# Single mutations in a minibinder against a CENP-V/GFA domain protein

The target is a CENP-V/GFA domain-containing protein from Pseudomonadota, and the sequence used here may be one domain of it.

Target sequence: MAESRTVARCTCGEVELEMTGHPILSAACHCDDCQAGSEQLERLPNAPKILDSAGGTAYLLYRKDRVRCPRGDEHLSDHKLKSTSPTSRVVASCCNTFMYLDFQRGHWLSMSRDRFVEDDWPLQVRIQTRFKPEGSTLPDDAPSYSAYPFKLIGKLVAARIAMLFQR

The starting design is a minibinder of 78 residues: LHHLIRQLRFHQRVRRILRRILRRNQRIYRRLKREGASKFAIFRAHILVEITKLLIDFAEVEIDKFQRQIKAWLARHN

Modelled complex:
Amino acid sequence: MAESRTVARCTCGEVELEMTGHPILSAACHCDDCQAGSEQLERLPNAPKILDSAGGTAYLLYRKDRVRCPRGDEHLSDHKLKSTSPTSRVVASCCNTFMYLDFQRGHWLSMSRDRFVEDDWPLQVRIQTRFKPEGSTLPDDAPSYSAYPFKLIGKLVAARIAMLFQR
Amino acid sequence: LHHLIRQLRFHQRVRRILRRILRRNQRIYRRLKREGASKFAIFRAHILVEITKLLIDFAEVEIDKFQRQIKAWLARHN
């Protein structure tokens, strides 16, 4: 039986990412690193907007083994907040479009929700909201958590177990 | 400020406990592989190692962020 297939593209269309199955989680992160990293990428020439009005970046989390780049991988470049950062922000350099986060030790990629051709998954959580910009208002579209909720950790654990079981 | 310090101490304690558990789980996993234990026993031990690593990663993220928040608070108030 066929798994669902989902496509994400950079703004100019040269880079295409393909995901199979369902995302682990639909989340928006408001942490200081996501705000800083998204701001840096938004300053690239002609880069699309990333941050929402409350300093959030929306992601769809996928197992690393469920993501491939069938077209344009030569345009992907890594950006780090610091050279020692365990997290890379992967950008399609052809149009300076933020594509996904790659946490080195993690088993998932955090795909930029804005790049998905179809937007079929409602936002499930907003996390790290203790860092939201002063005076901003969190959207009332999902439960908000000041840190990492147990639900998110549990879904990542379940995804890791599924990967190990399916080898 | 006191809230931030309490949160930092909590996550540091969690990390210490998890690091001890990780070392024990890694020793068990390595022993089972050396002894040629069943595939099920080795797989179960592998899962426990992987879960413990993930929990440590989350504790480390929280520790780092609370440390940064404390530094920022002290800079604003000193």
């Amino acid at each position: 039986m066929a798994e669902s297939r989902t496509v994400a593209r950079c703004t100019c269309g040269e880079v295409e990412l393909e995901m199979t199955g369902h995302p682990i989680l639909s989340a928006a992160c408001h942490c200081d690193d996501c705000q800083a990293g998204s701001e840096q990428l938004e300053r690239l020439p002609n880069a699309p907007k990333i941050l929402d009005s409350a300093g959030g970046t929306a992601y769809l989390l996928y197992r690393k083994d469920r993501v491939r780049c069938p077209r344009g991988d030569e345009h992907l470049s890594d950006h780090k907040l610091k050279s020692t950062s365990p997290t890379s922000r992967v950008v399609a350099s052809c149009c300076n479009t933020f594509m996904y986060l790659d946490f080195q030790r993690g088993h998932w990629l955090s795909m930029s929700r804005d790049r998905f051709v179809e937007d079929d998954w409602p936002l499930q959580v907003r996390i790290q909201t203790r860092f939201k910009p002063e005076g901003s208002t969190l959207p009332d579209d999902a439960p908000s958590y000041s840190a990492y909720p147990f639900k998110l950790i549990g879904k990542l654990v379940a995804a890791r177990i599924a990967m190990l079981f399916q080898r | 400020l006191h809230h931030l310090i309490r949160q930092l101490r909590f996550h540091q304690r969690v990390r210490r406990i998890l690091r001890r558990i990780l070392r024990r789980n890694q020793r068990i996993y390595r022993r089972l592989k050396r002894e040629g234990a069943s595939k099920f026993a080795i797989f179960r031990a592998h899962i426990l190692v992987e879960i413990t690593k993930l929990l440590i990663d989350f504790a480390e993220v929280e520790i780092d962020k609370f440390q940064r928040q404390i530094k920022a608070w002290l800079a604003r108030h000193n």

The site includes a largely hydrophobic helical stretch of the target, from L152 to F165, which also carries the charged R160. Target residues F103, R105, H107, W108 and Y148 line the middle, and D32, D33, Q128, R130 and F131 form the other end. The binder lays its second helix along this surface.

All structures and binding outcomes described here are computed predictions, with no experimental measurement behind them. Each design carries one mutation and is compared with the incumbent, the highest-ranked design so far.

## E62→W

With E62→W, the design ranks far lower than the start. Binder E62 forms a salt bridge with target R130, hydrogen-bonds to target Q128 and rests against target Y148. Tryptophan is much larger and uncharged, so it probably forfeits these polar interactions, although the mutant cannot be placed reliably on the target.

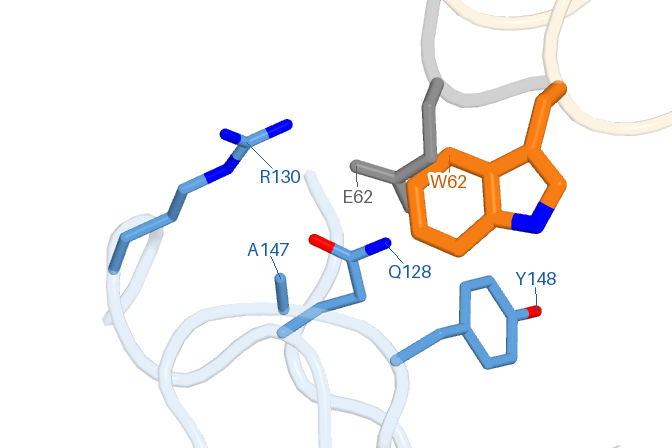
Binder mutation E62→W, with the old side chain in gray, the new one in orange and target Q128, R130, A147 and Y148 in blue. Throughout, dashed lines are the polar contacts of just the one model drawn; the text counts only contacts that most of the models share.

## I51→Y

I51→Y gives a poorer predicted binder than the start. Binder I51 lies against V157 on the target's hydrophobic helix. The modelled complex with tyrosine is too uncertain to interpret, but a long ring with a polar tip may fit badly where a compact aliphatic side chain sat.

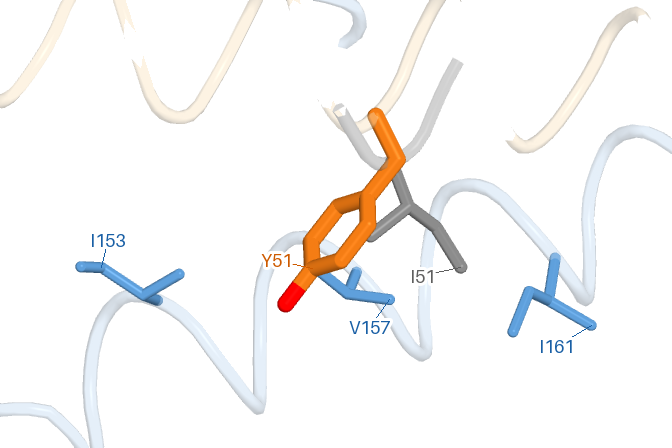
Binder mutation I51→Y with target I153, V157 and I161.

## E62→Y

The E62→Y design is predicted to bind far worse than the start. Tyrosine can form hydrogen bonds, but it cannot reproduce the charge pairing between binder E62 and target R130. That loss is a plausible cause, though there is no dependable bound structure to confirm it.

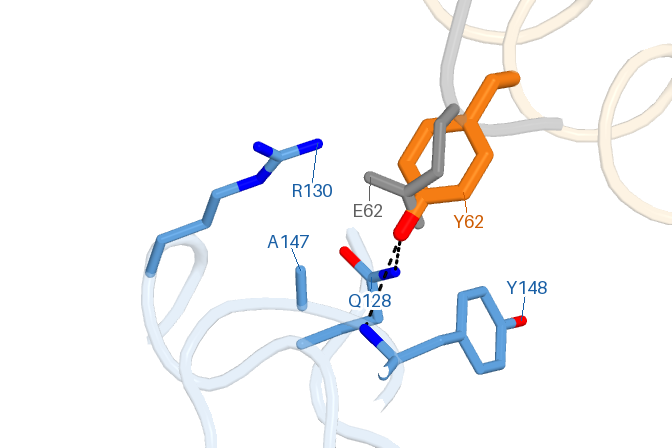
Binder mutation E62→Y with target Q128, R130, A147 and Y148.

## K65→D

K65→D is predicted to be severely damaging. Binder K65 forms salt bridges with target D32 and D33 and touches target C31, Q128 and F131. The mutant's placement is unresolved. Aspartate would bring a negative charge toward the acidic pair and offer little nonpolar surface, so repulsion and lost packing may both contribute.

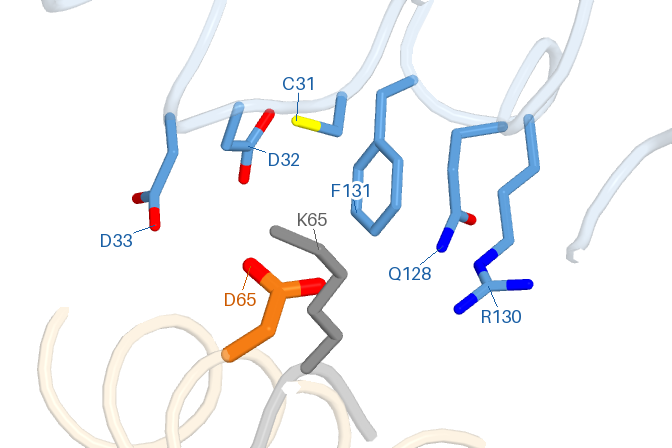
Binder mutation K65→D with target C31, D32, D33, Q128, R130 and F131.

## E62→D

Shortening the side chain with E62→D makes the design rank far lower, and the start remains the incumbent. No trustworthy arrangement of the complex emerges. Aspartate keeps the charge but is one methylene shorter, which suggests that the binder's carboxylate needs the full reach of glutamate to engage target R130 and Q128.

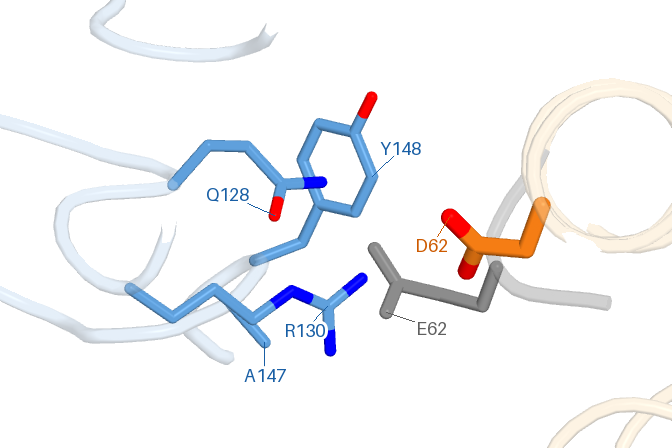
Binder mutation E62→D with target Q128, R130, A147 and Y148.

## E50→D

Shortening the side chain with E50→D makes the design rank higher, and it becomes the incumbent. Binder E50 forms a salt bridge with target R160 and lies against both that residue and target L164. D50 keeps only the salt bridge, while binder I47 gains contact with target L164 and binder Q69 settles against target R130. The shorter acid may let the helix seat more favorably, so the same substitution can have opposite predicted effects at different positions.

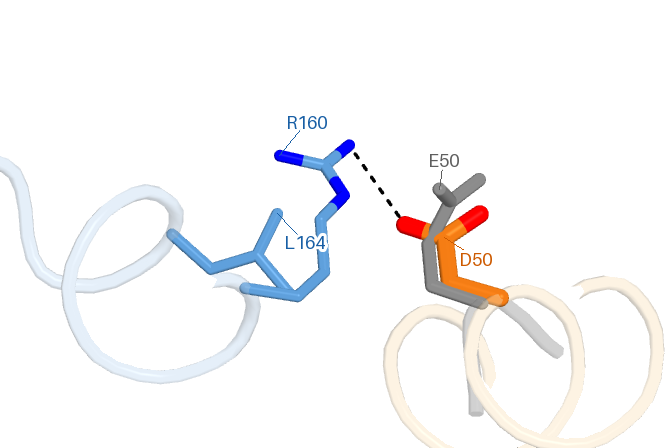
Binder mutation E50→D with target R160 and L164.

## I47→T

I47→T is predicted to be advantageous and is carried forward with binder D50. In the incumbent, binder I47 touches target L164, whereas threonine lies against target R160. Binder F40 takes over from F43 in contacting target F165. Binder L54 loses target L156 and V157, and binder K53 comes near the like-charged target R105. A small polar residue may suit the neighborhood of an arginine, but these mixed changes do not clearly explain the gain.

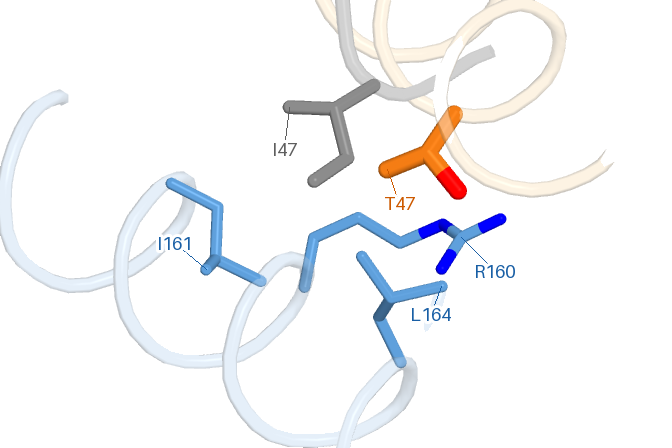
Binder mutation I47→T with target R160, I161 and L164.

## K65→L

K65→L is predicted to be tolerated, ranking about level with the incumbent, which is retained. Leucine keeps the contact with target F131 but gives up target C31 and the salt bridges to target D32 and D33. Binder R68 also loses its bridge to D32, while binder E62 gains contact with target A147. A positive charge at position 65 therefore appears dispensable when a nonpolar side chain can cover the target's phenylalanine.

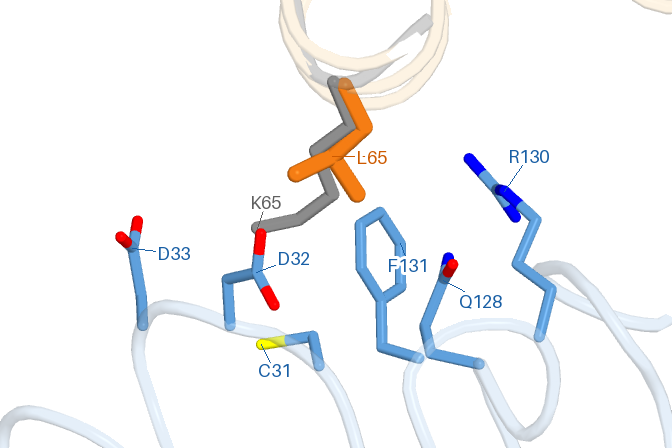
Binder mutation K65→L with target C31, D32, D33 and F131.

## F58→H

The F58→H design is predicted to bind worse and is set aside. Binder F58 sits among target W108, Y148, L152, I153 and L156. Histidine keeps Y148 and I153, hydrogen-bonds to the Y148 backbone and touches target F150, but loses the rest. Elsewhere, binder H11 and V14 reach target F150, binder L54 meets target I153, and binder E62 leaves target Y148. The new contacts apparently do not make up for placing a smaller, more polar ring in a hydrophobic pocket.

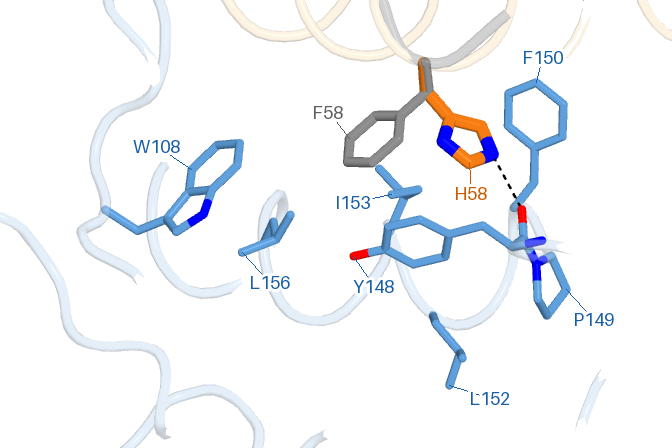
Binder mutation F58→H with target W108, Y148, F150, L152, I153 and L156.

## Q69→K

Q69→K yields a far poorer predicted binder. Binder Q69 hydrogen-bonds to target R130 and lies against it and target F131. Lysine cannot accept a hydrogen bond and would put a positive charge beside the arginine. This is a likely explanation, but the mutant's own contacts cannot be assigned with confidence.

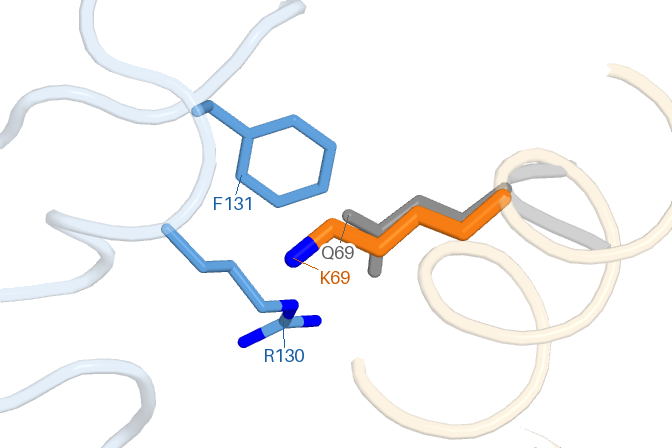
Binder mutation Q69→K, laid onto the earlier design's pose, with target R130 and F131.

## E62→A

E62→A is predicted to be very harmful. Alanine has no group to replace the bonds from binder E62 to target Q128 and R130, and little surface to offer target Y148. How the mutant would sit is uncertain. Since small, large and shorter acidic replacements all rank far lower, the position seems to need both the charge and the length of glutamate.

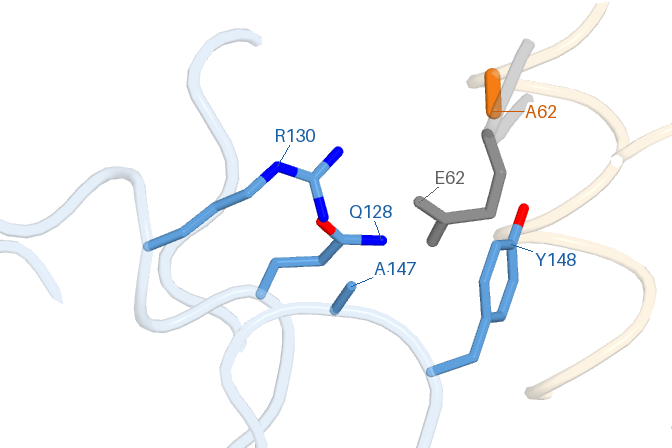
Binder mutation E62→A with target Q128, R130, A147 and Y148.

## L54→Y

With L54→Y, the design ranks far lower than the incumbent. Binder L54 rests on target W108. Tyrosine keeps that contact, adds target H107 and hydrogen-bonds to the backbone of target L156, while binder T47 gains a hydrogen bond to target R160. However, binder F40, I51 and F58 lose contact with target F165, I161 and I153, respectively. The larger ring may wedge the helices apart, trading packing along the interface for local contacts.

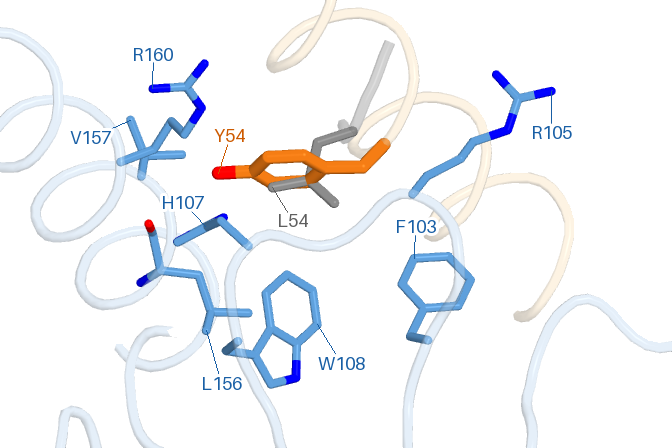
Binder mutation L54→Y with target H107, W108, L156, V157 and R160.

## D50→Y

D50→Y is predicted to be harmless but brings no clear gain, so the incumbent stands. The salt bridge to target R160 gives way to ring contacts with target R160 and H107. Tyrosine also hydrogen-bonds to the H107 side chain and to the target backbone at R105 and H107. Binder K53 is no longer close to the like charge of R105, but binder I51 and D57 lose packing against target I161 and R105, respectively. The gains and losses appear to cancel.

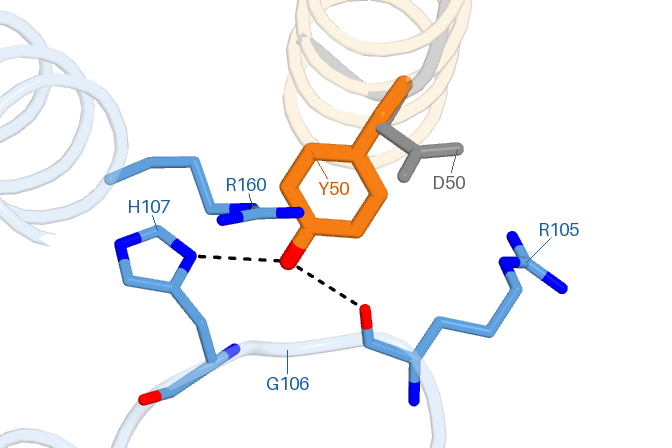
Binder mutation D50→Y with target R105, G106, H107 and R160.

## K65→Y

K65→Y yields a far better predicted binder, which becomes the incumbent. Tyrosine gives up the lysine's contact with target C31 and its salt bridges to target D32 and D33, and lies against target R130 and F131. Binder T47 gains a hydrogen bond to target R160, binder K53 is no longer near target R105, and binder D57 loses packing against target F103 and R105. Leucine, which touches only F131, leaves the ranking about level, so the advantage plausibly comes from a broad aromatic ring that meets both the arginine and the phenylalanine.

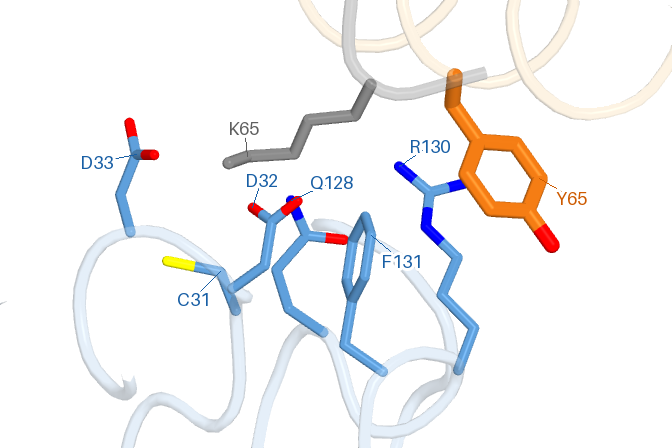
Binder mutation K65→Y with target D32, D33, R130 and F131.

## T47→Y

The T47→Y design is predicted to bind far worse than the incumbent. Binder T47 hydrogen-bonds to target R160 and fits against it and target L164. The tyrosine variant has no well-defined position on the target. Given that threonine also outranks isoleucine, the space here probably favors a small side chain.

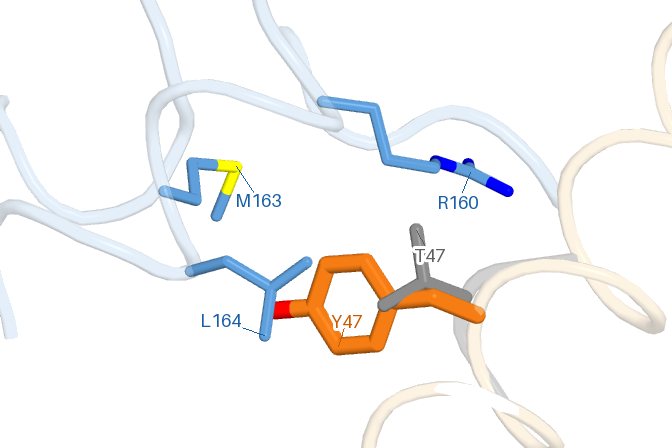
Binder mutation T47→Y with target R160, M163 and L164.

## Y65→H

Y65→H ranks lower, and tyrosine is retained. Histidine still touches target R130 but loses target F131, and farther along the helix binder F40 loses target F165. The smaller, more polar ring appears unable to span the surface that tyrosine covers.

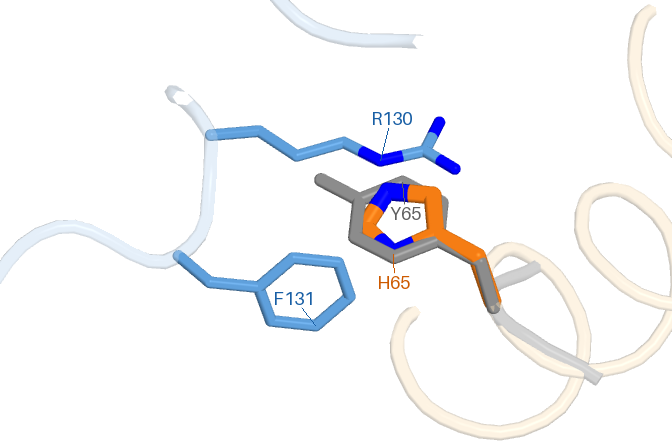
Binder mutation Y65→H with target R130 and F131.

## I47→T + E50→D + K65→Y

The best design overall carries I47→T + E50→D + K65→Y. It ranks far higher than the start, and its interface is predicted with confidence.

Final sequence: LHHLIRQLRFHQRVRRILRRILRRNQRIYRRLKREGASKFAIFRAHTLVDITKLLIDFAEVEIDYFQRQIKAWLARHN

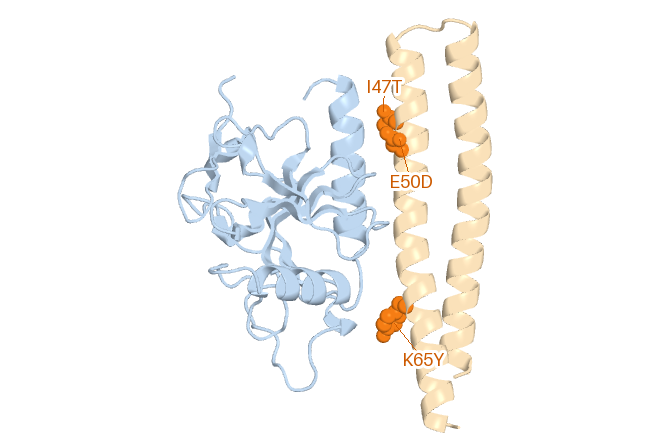
The whole final complex, with the target in pale blue, the binder in pale orange and the side chains changed by I47→T + E50→D + K65→Y as orange spheres.

## What the target wants from a binder

The predictions favor a helix with a hydrophobic center. Binder I51 meets target V157 and I161, binder L54 meets target W108, and binder F58 fits among target Y148, L152, I153 and L156. Tyrosine at 51 or 54 and histidine at 58 are disfavored, even where they add hydrogen bonds. Binder F40, F43 and V61 extend the nonpolar face, and binder D57 and R68 pair with target R105 and D32, although none of these is varied here.

Around target R130 and F131, the predictions favor glutamate at binder position 62, tyrosine at 65 and glutamine at 69. The changes to avoid are removing or shortening the acid at 62, placing aspartate at 65 near the target's own acids, and placing lysine at 69 beside its arginine.

Around target R160, they favor a small, hydrogen-bonding threonine at binder position 47 and strongly disfavor a bulky tyrosine there. Binder position 50 is more permissive: aspartate ranks above glutamate, and tyrosine is predicted to serve about as well as aspartate by reaching the target's R105 to H107 loop.